# Reading the interface of a minibinder for a nuclear transport factor 2 family protein

The starting design is a helical minibinder of 83 residues that lies across the strands and neighbouring loops of its target, a nuclear transport factor 2 family protein from Mucilaginibacter.

Target sequence: MKNAQTIEESVAFYVKAWNEKEPEAIKAALNQCLTPDITYIDVMTPLVNGIEEFTNLILHSHSISPGRTFHLPKPLEAHNNTALYTWILRRPGKPDHYAMDFVEYNDEHKITRIVGFINPSALA

Starting design: MTALERVRRVAERMGSDRPGVRAALGFLQNKSMLEQLERDLREGHISEEIYRRVRAAYERDLREMEALVERLEAEAEAEAAAS

Structure prediction before any mutation:
Amino acid sequence: MKNAQTIEESVAFYVKAWNEKEPEAIKAALNQCLTPDITYIDVMTPLVNGIEEFTNLILHSHSISPGRTFHLPKPLEAHNNTALYTWILRRPGKPDHYAMDFVEYNDEHKITRIVGFINPSALA
Amino acid sequence: MTALERVRRVAERMGSDRPGVRAALGFLQNKSMLEQLERDLREGHISEEIYRRVRAAYERDLREMEALVERLEAEAEAEAAAS
């Protein structure tokens, strides 16, 4: 199989997408790691479906938190086409925000569903 | 005194940008995570299986952060004793 992308590599593209600022760069990174029918939800975010809506979510995040970045402080844990990882949101002049994602992915290691576990009060 | 309060006191003495202090502050400020997990389960956003996996991971990370806070406090005490 020539497409031996791992789930770790898919999540790396996903994090890269969140750190890109230009719409085309965001979409390019998302297409490397998500299926077209990707769904995302968290406590603050109604269901997001598909690459276009996801791109808009990321753009909006930049507009409300200029200069912020995301990264993973430690390796993800994967089991039976699911993965769980911690991520850090860094914002200029604010404390780090640690949160978690639960993801489902297919046999080609493309992510199909993401559920985020965030603290909305820490993001204000 | 909560772990968050303890690490804030350490930050006042040692600086909030030290790697261990920064990590502990960032994690412990997300103290509402369990409330969110319970709400997400109640509202049907996650299954009971997902809830248990995420909760277990959070509790493991919390134990690790509490151990880190203890180490940071010992470092702060050692620095104070040297003065």

Binder residues M33, L37, I46 and V54 gather around target F117. Binder helix 2 meets target P95, D96 and Y98, while helix 4 forms salt bridges with target K74 and E77. Structures and outcomes alike are computed, not measured, with each change judged from its predicted interface.

Each mutant is compared with the parent sequence, the best design so far. Residues and helices belong to the binder unless marked as the target's.

## Helices 3 and 4 on the sheet

L37 rests on target F117, and A57 grazes target L84 and M100. What does L37A/A57V do?

Result: Predicted binding is about the same, and the parent sequence stays. A37 still meets target F117, while V57 fits against target L84 and M100. Bulk gained at one site may offset bulk lost at the other.

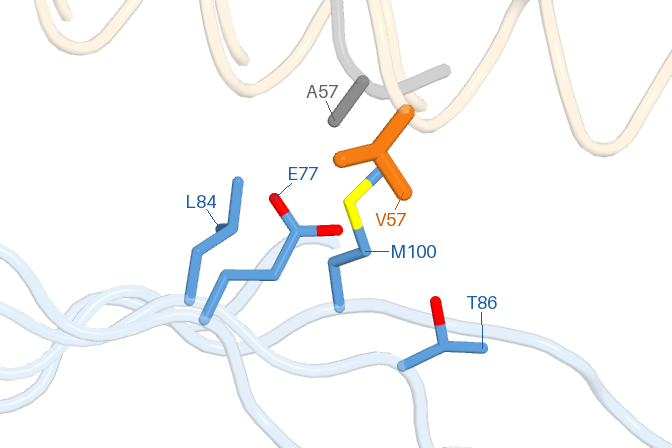
A57V near target E77, L84, T86 and M100, with the old side chain gray, the new one orange and target residues blue. Here and below, any dashes link polar atoms that lie close in one sampled model; only those that persist from model to model count as bonds in the text.

## Helix 2, its loop and the polar rim

G26 scarcely reaches target D96 and Y98, and S32 hydrogen-bonds to target N119. How does G26H/S32N fare?

Result: This mutant is predicted to bind better and becomes the parent sequence. H26 lies against target P95, D96 and Y98 and hydrogen-bonds to the backbone of target D96. N32 touches target N119 without the hydrogen bond, and R53 gains one to target H79. Histidine plausibly fills space that glycine leaves empty, though neither replacement is tested alone.

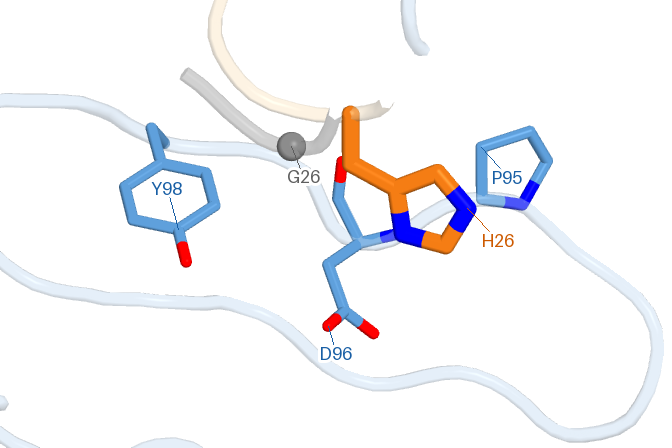
G26H beside target P95, D96 and Y98.

Q36 touches target V43, and R53 hydrogen-bonds to target H79 and T82. What follows from Q36M/R53Y?

Result: The modelled interaction gets weaker. M36 lies on target N119 instead, and Y53 contacts target H79 and L84 without hydrogen bonds. The new packing apparently fails to repay the contacts given up.

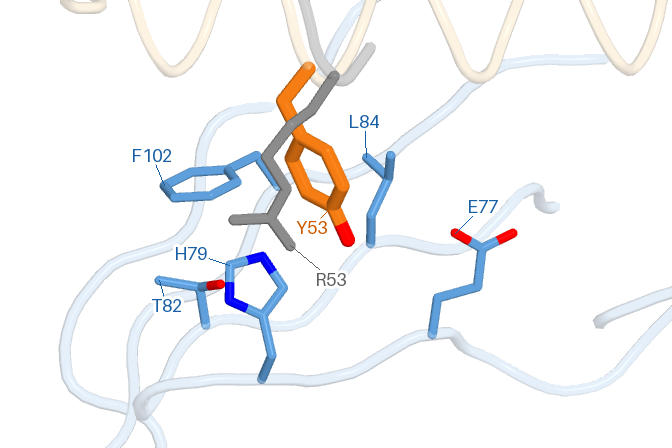
R53Y among target H79, T82 and L84.

H26 holds the backbone of target D96, and F27 leans on target Y98. What is the effect of H26Q/F27T?

Result: Predicted affinity decreases. Q26 still meets target D96 and Y98 but loses the hydrogen bond and target P95, while T27 hardly reaches target Y98. Removing both rings probably leaves this patch less well covered.

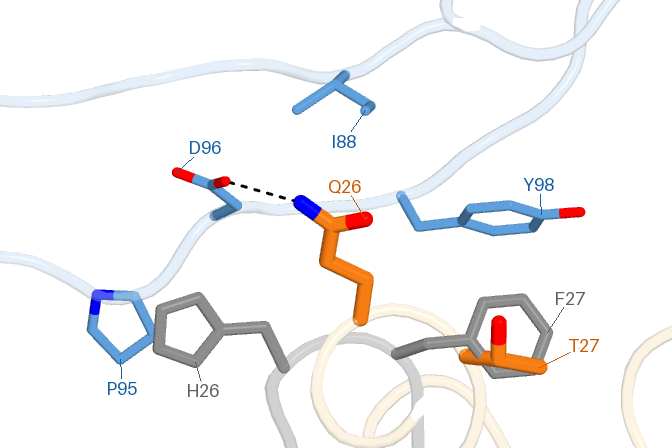
H26Q/F27T near target P95, D96 and Y98.

## Along helix 4

I50 contacts target F102, and A57 now sits against target L84 and M100. How does I50T/A57L compare?

Result: It is predicted to bind far worse, with no reliable placement on the target. Threonine may be too polar for a hydrophobic site, or leucine may crowd the sheet.

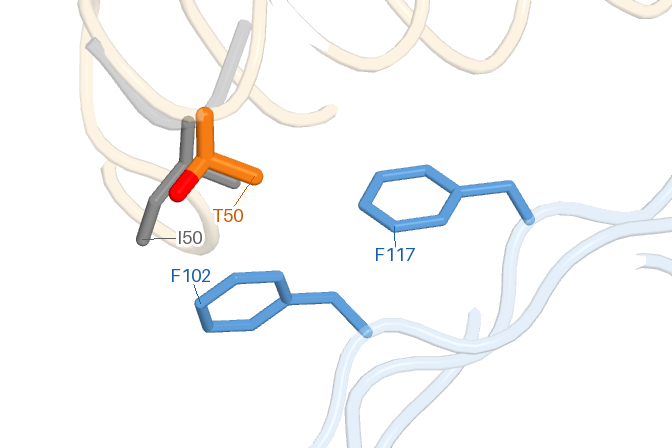
I50T, laid onto the parent's pose, with target F102 and F117.

A23 brushes target Y98, while R53 bonds to target H79 and T82. What happens with A23S/R53A?

Result: The predicted effect is negative. S23 remains marginal, A53 only skims target L84, and H45 loses a backbone hydrogen bond with target R113. Lost polar contacts may contribute, but the pairing leaves the responsible replacement unclear.

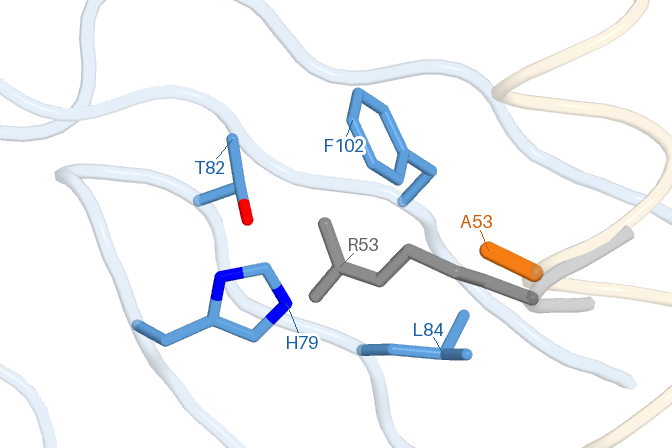
R53A with target H79, T82, L84 and F102.

## Salt bridges and loop contacts

R22 forms a salt bridge with target D96, and N32 touches target N119. What does R22Y/N32I do?

Result: Predicted affinity decreases sharply, and the binding position becomes uncertain. Tyrosine cannot supply the positive charge, and isoleucine may suit the polar loop poorly.

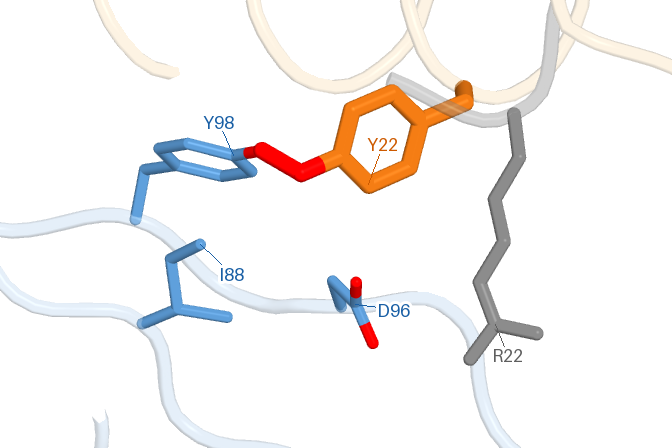
R22Y near target I88, D96 and Y98.

H26 covers target P95, D96 and Y98, while N30 hydrogen-bonds to target H97, N119 and the Y98 backbone. How does H26A/N30L fare?

Result: The pair is predicted to impair binding. A26 keeps contact with target D96 and Y98, and L30 just grazes target Y98 and A99. Neither side chain can form hydrogen bonds, a likely cost beside exposed target backbone.

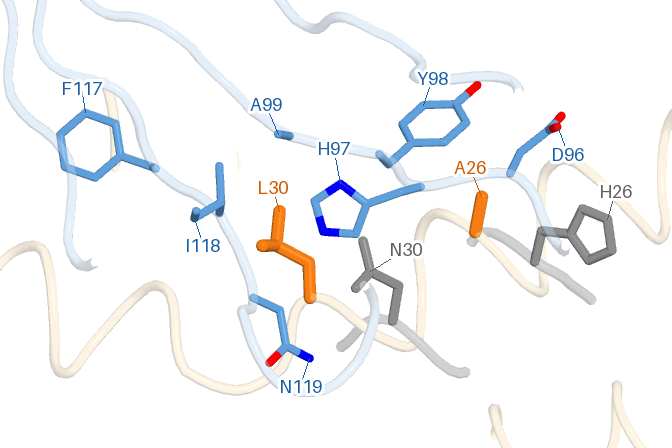
H26A/N30L with target D96, H97, Y98 and N119.

Q29 lightly touches target P95, while D61 pairs with target K74 and hydrogen-bonds to target T86. What comes of Q29V/D61E?

Result: The modelled interaction gets much weaker, leaving no dependable arrangement to inspect. Glutamate keeps the charge but may overreach its partners, and branched valine may unsettle helix 2.

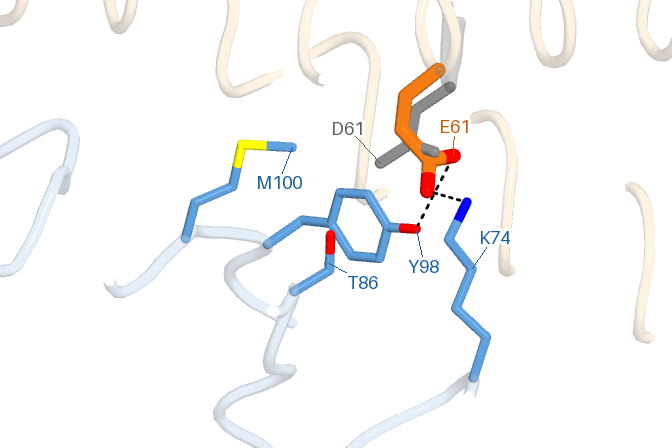
D61E near target K74 and T86.

## Around the loop between helices 3 and 4

H45 contacts target I41 and has a backbone hydrogen bond with target R113, while R53 bonds to target H79 and T82. What is the effect of H45R/R53A?

Result: Predicted affinity increases, and both replacements pass into the parent sequence. R45 settles against target V43, A53 skims target L84, and I50 gains contact with target F117. Since R53A also appears in a losing mutant, R45 is the likelier source of the gain, though it is not isolated.

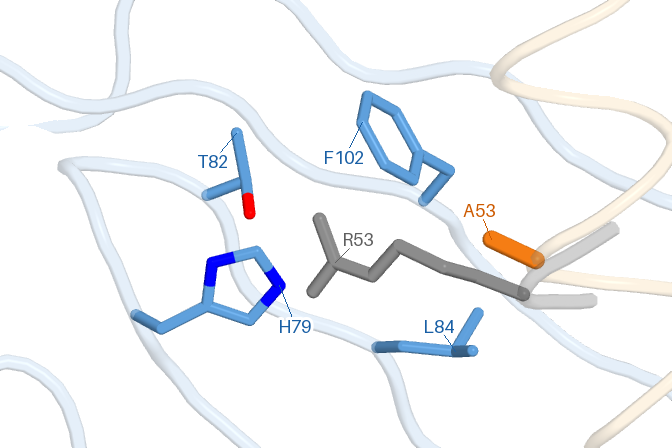
R53A beside target H79, T82, L84 and F102.

D40 lies just within reach of target V43 and F117, and R45 rests on target V43. How does D40K/R45V compare?

Result: The predicted effect is strongly negative. K40 contacts target V115 and F117, but V45 only brushes target R113, and I50 leaves target F117. Charge reversal or the shorter loop residue may matter, but the contacts do not explain so large a drop.

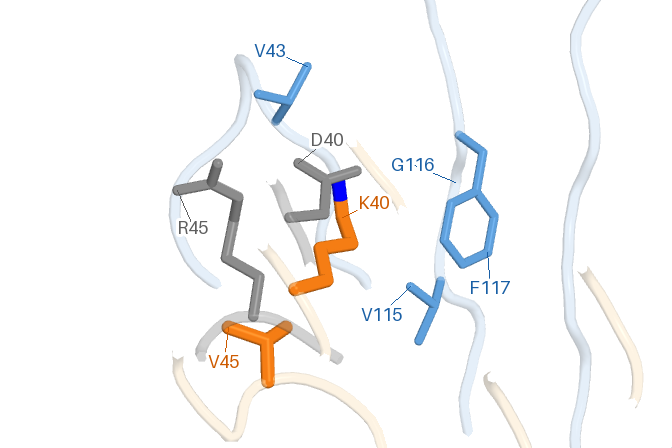
D40K/R45V with target V43, V115 and F117.

I46 and I50 both touch target F117, and I50 also meets target F102. What happens with I46F/I50V?

Result: This mutant is predicted to bind much worse, and its docking is unresolved. Both replacements are hydrophobic, which suggests that shape and size matter here too.

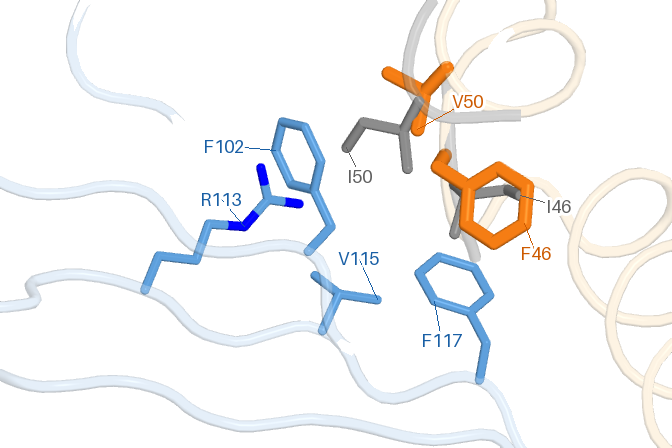
I46F/I50V, laid onto the parent's pose, near target F102, V115 and F117.

R45 lies on target V43, and I46 on target F117. What does R45T/I46V do?

Result: It is predicted to impair binding severely, and no trustworthy complex emerges. Shortening neighbouring side chains may leave the loop unable to reach the target.

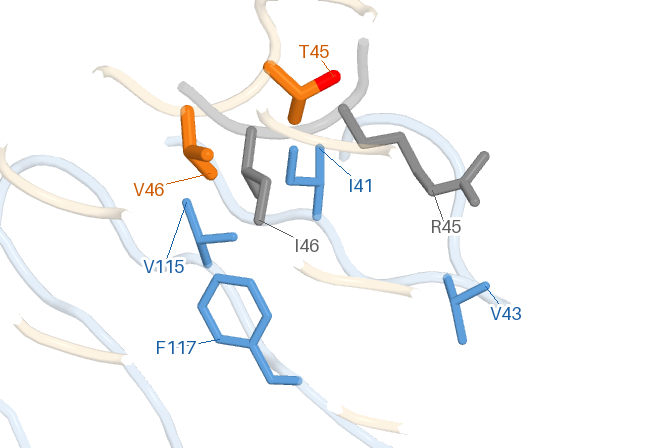
R45T/I46V near target I41, V43, V115 and F117.

## The flanks and the hydrophobic centre

H26 contacts target P95 and bonds to the backbone of target D96, while N32 now scarcely meets target N119. How does H26R/N32E fare?

Result: Predicted affinity decreases greatly, with no clear binding position. Flexible arginine may not reproduce histidine's compact fit, although glutamate's added charge could also be responsible.

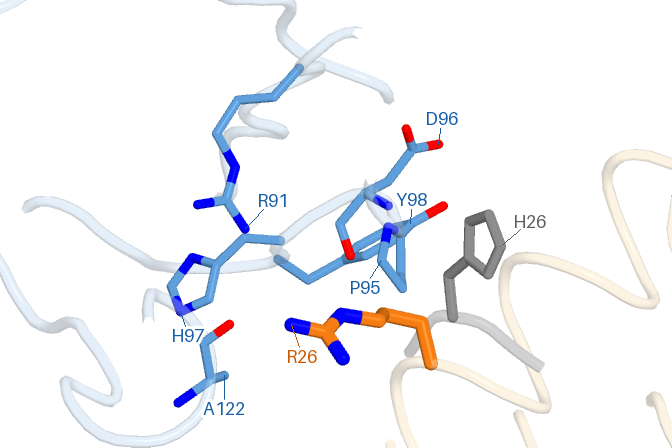
H26R, laid onto the parent's pose, with target R91, P95, D96 and Y98.

A53 skims target L84, and R60 forms a salt bridge with target E77. What follows from A53Y/R60P?

Result: The modelled interaction gets far weaker, and the binder cannot be placed reliably. Proline removes the charge and probably disrupts helix 4, since it lacks a backbone amide hydrogen. Tyrosine's share is unknown.

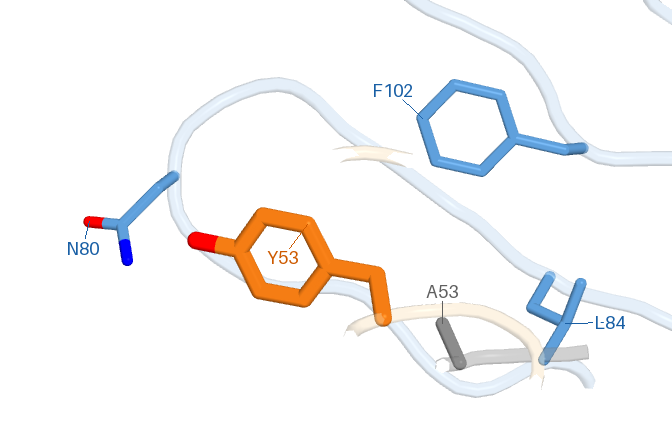
A53Y near target N80, L84 and F102.

N32 grazes target N119, and V54 presses on target F117. What is the effect of N32S/V54A?

Result: The mutant is predicted to bind far worse, with its orientation in doubt. The starting design accommodates S32, so a gap left by A54 in the hydrophobic centre is the likelier cause.

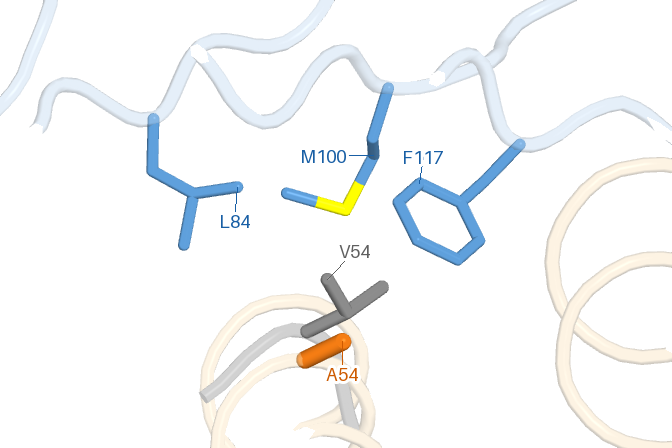
V54A, laid onto the parent's pose, with target L84, M100 and F117.

M33 contacts target F117, I118 and N119, while A53 hardly reaches target L84. How does M33W/A53R compare?

Result: The pair is predicted to improve binding and is carried forward. W33 spans target M100 and F117, and the restored R53 hydrogen-bonds to target T82, although N30 loses its bond to target H97. The broad ring, the recovered polar contact or both may account for the gain.

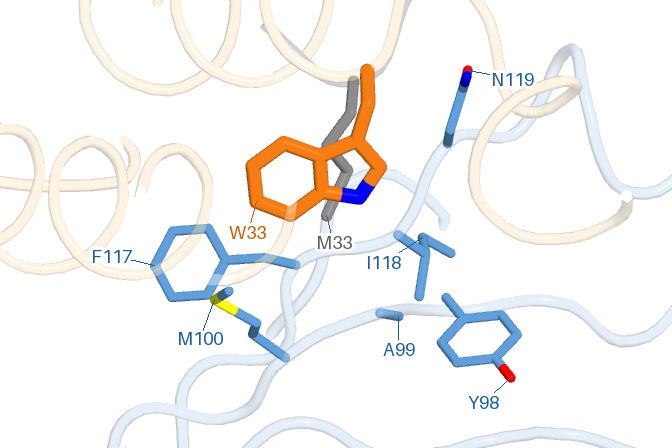
M33W among target M100, F117, I118 and N119.

## The whole interface

This last mutant is the best design overall. It differs from the start by G26H/S32N/M33W/H45R and is predicted to bind far better, with a confidently modelled interface.

Final design: MTALERVRRVAERMGSDRPGVRAALHFLQNKNWLEQLERDLREGRISEEIYRRVRAAYERDLREMEALVERLEAEAEAEAAAS

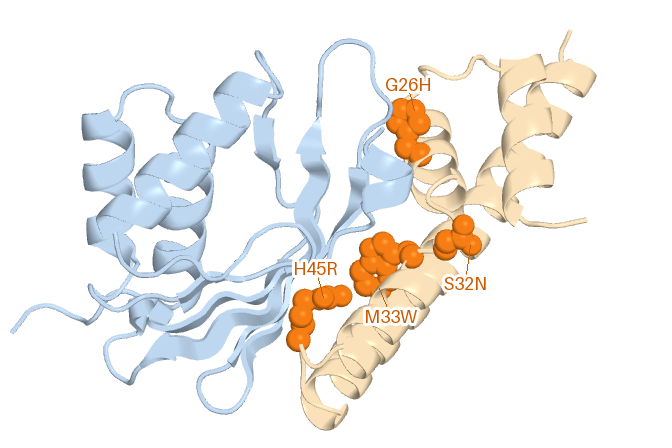
The final complex, with the target pale blue, the binder pale orange and side chains that differ from the start as orange spheres.

The predictions favor a closely fitted hydrophobic centre over target M100, F102 and F117, built from aromatic W33 and aliphatic L37, I46, I50 and V54. On one flank, they favor H26 and N30 bonding to the target backbone, F27 against target Y98, and positive R22 opposite target D96. Elsewhere, they favor long R45 at target V43, with positive R60 facing target E77 and acidic D61 and E64 facing target K74. R53 offers a hydrogen bond but appears dispensable in some combinations.

Because the replacements come in pairs, the warnings are tentative. The predictions argue against shrinking or reshaping I46, I50 and V54, stripping hydrogen-bonding groups from positions 26 and 30, disturbing the salt bridges, and putting proline into helix 4.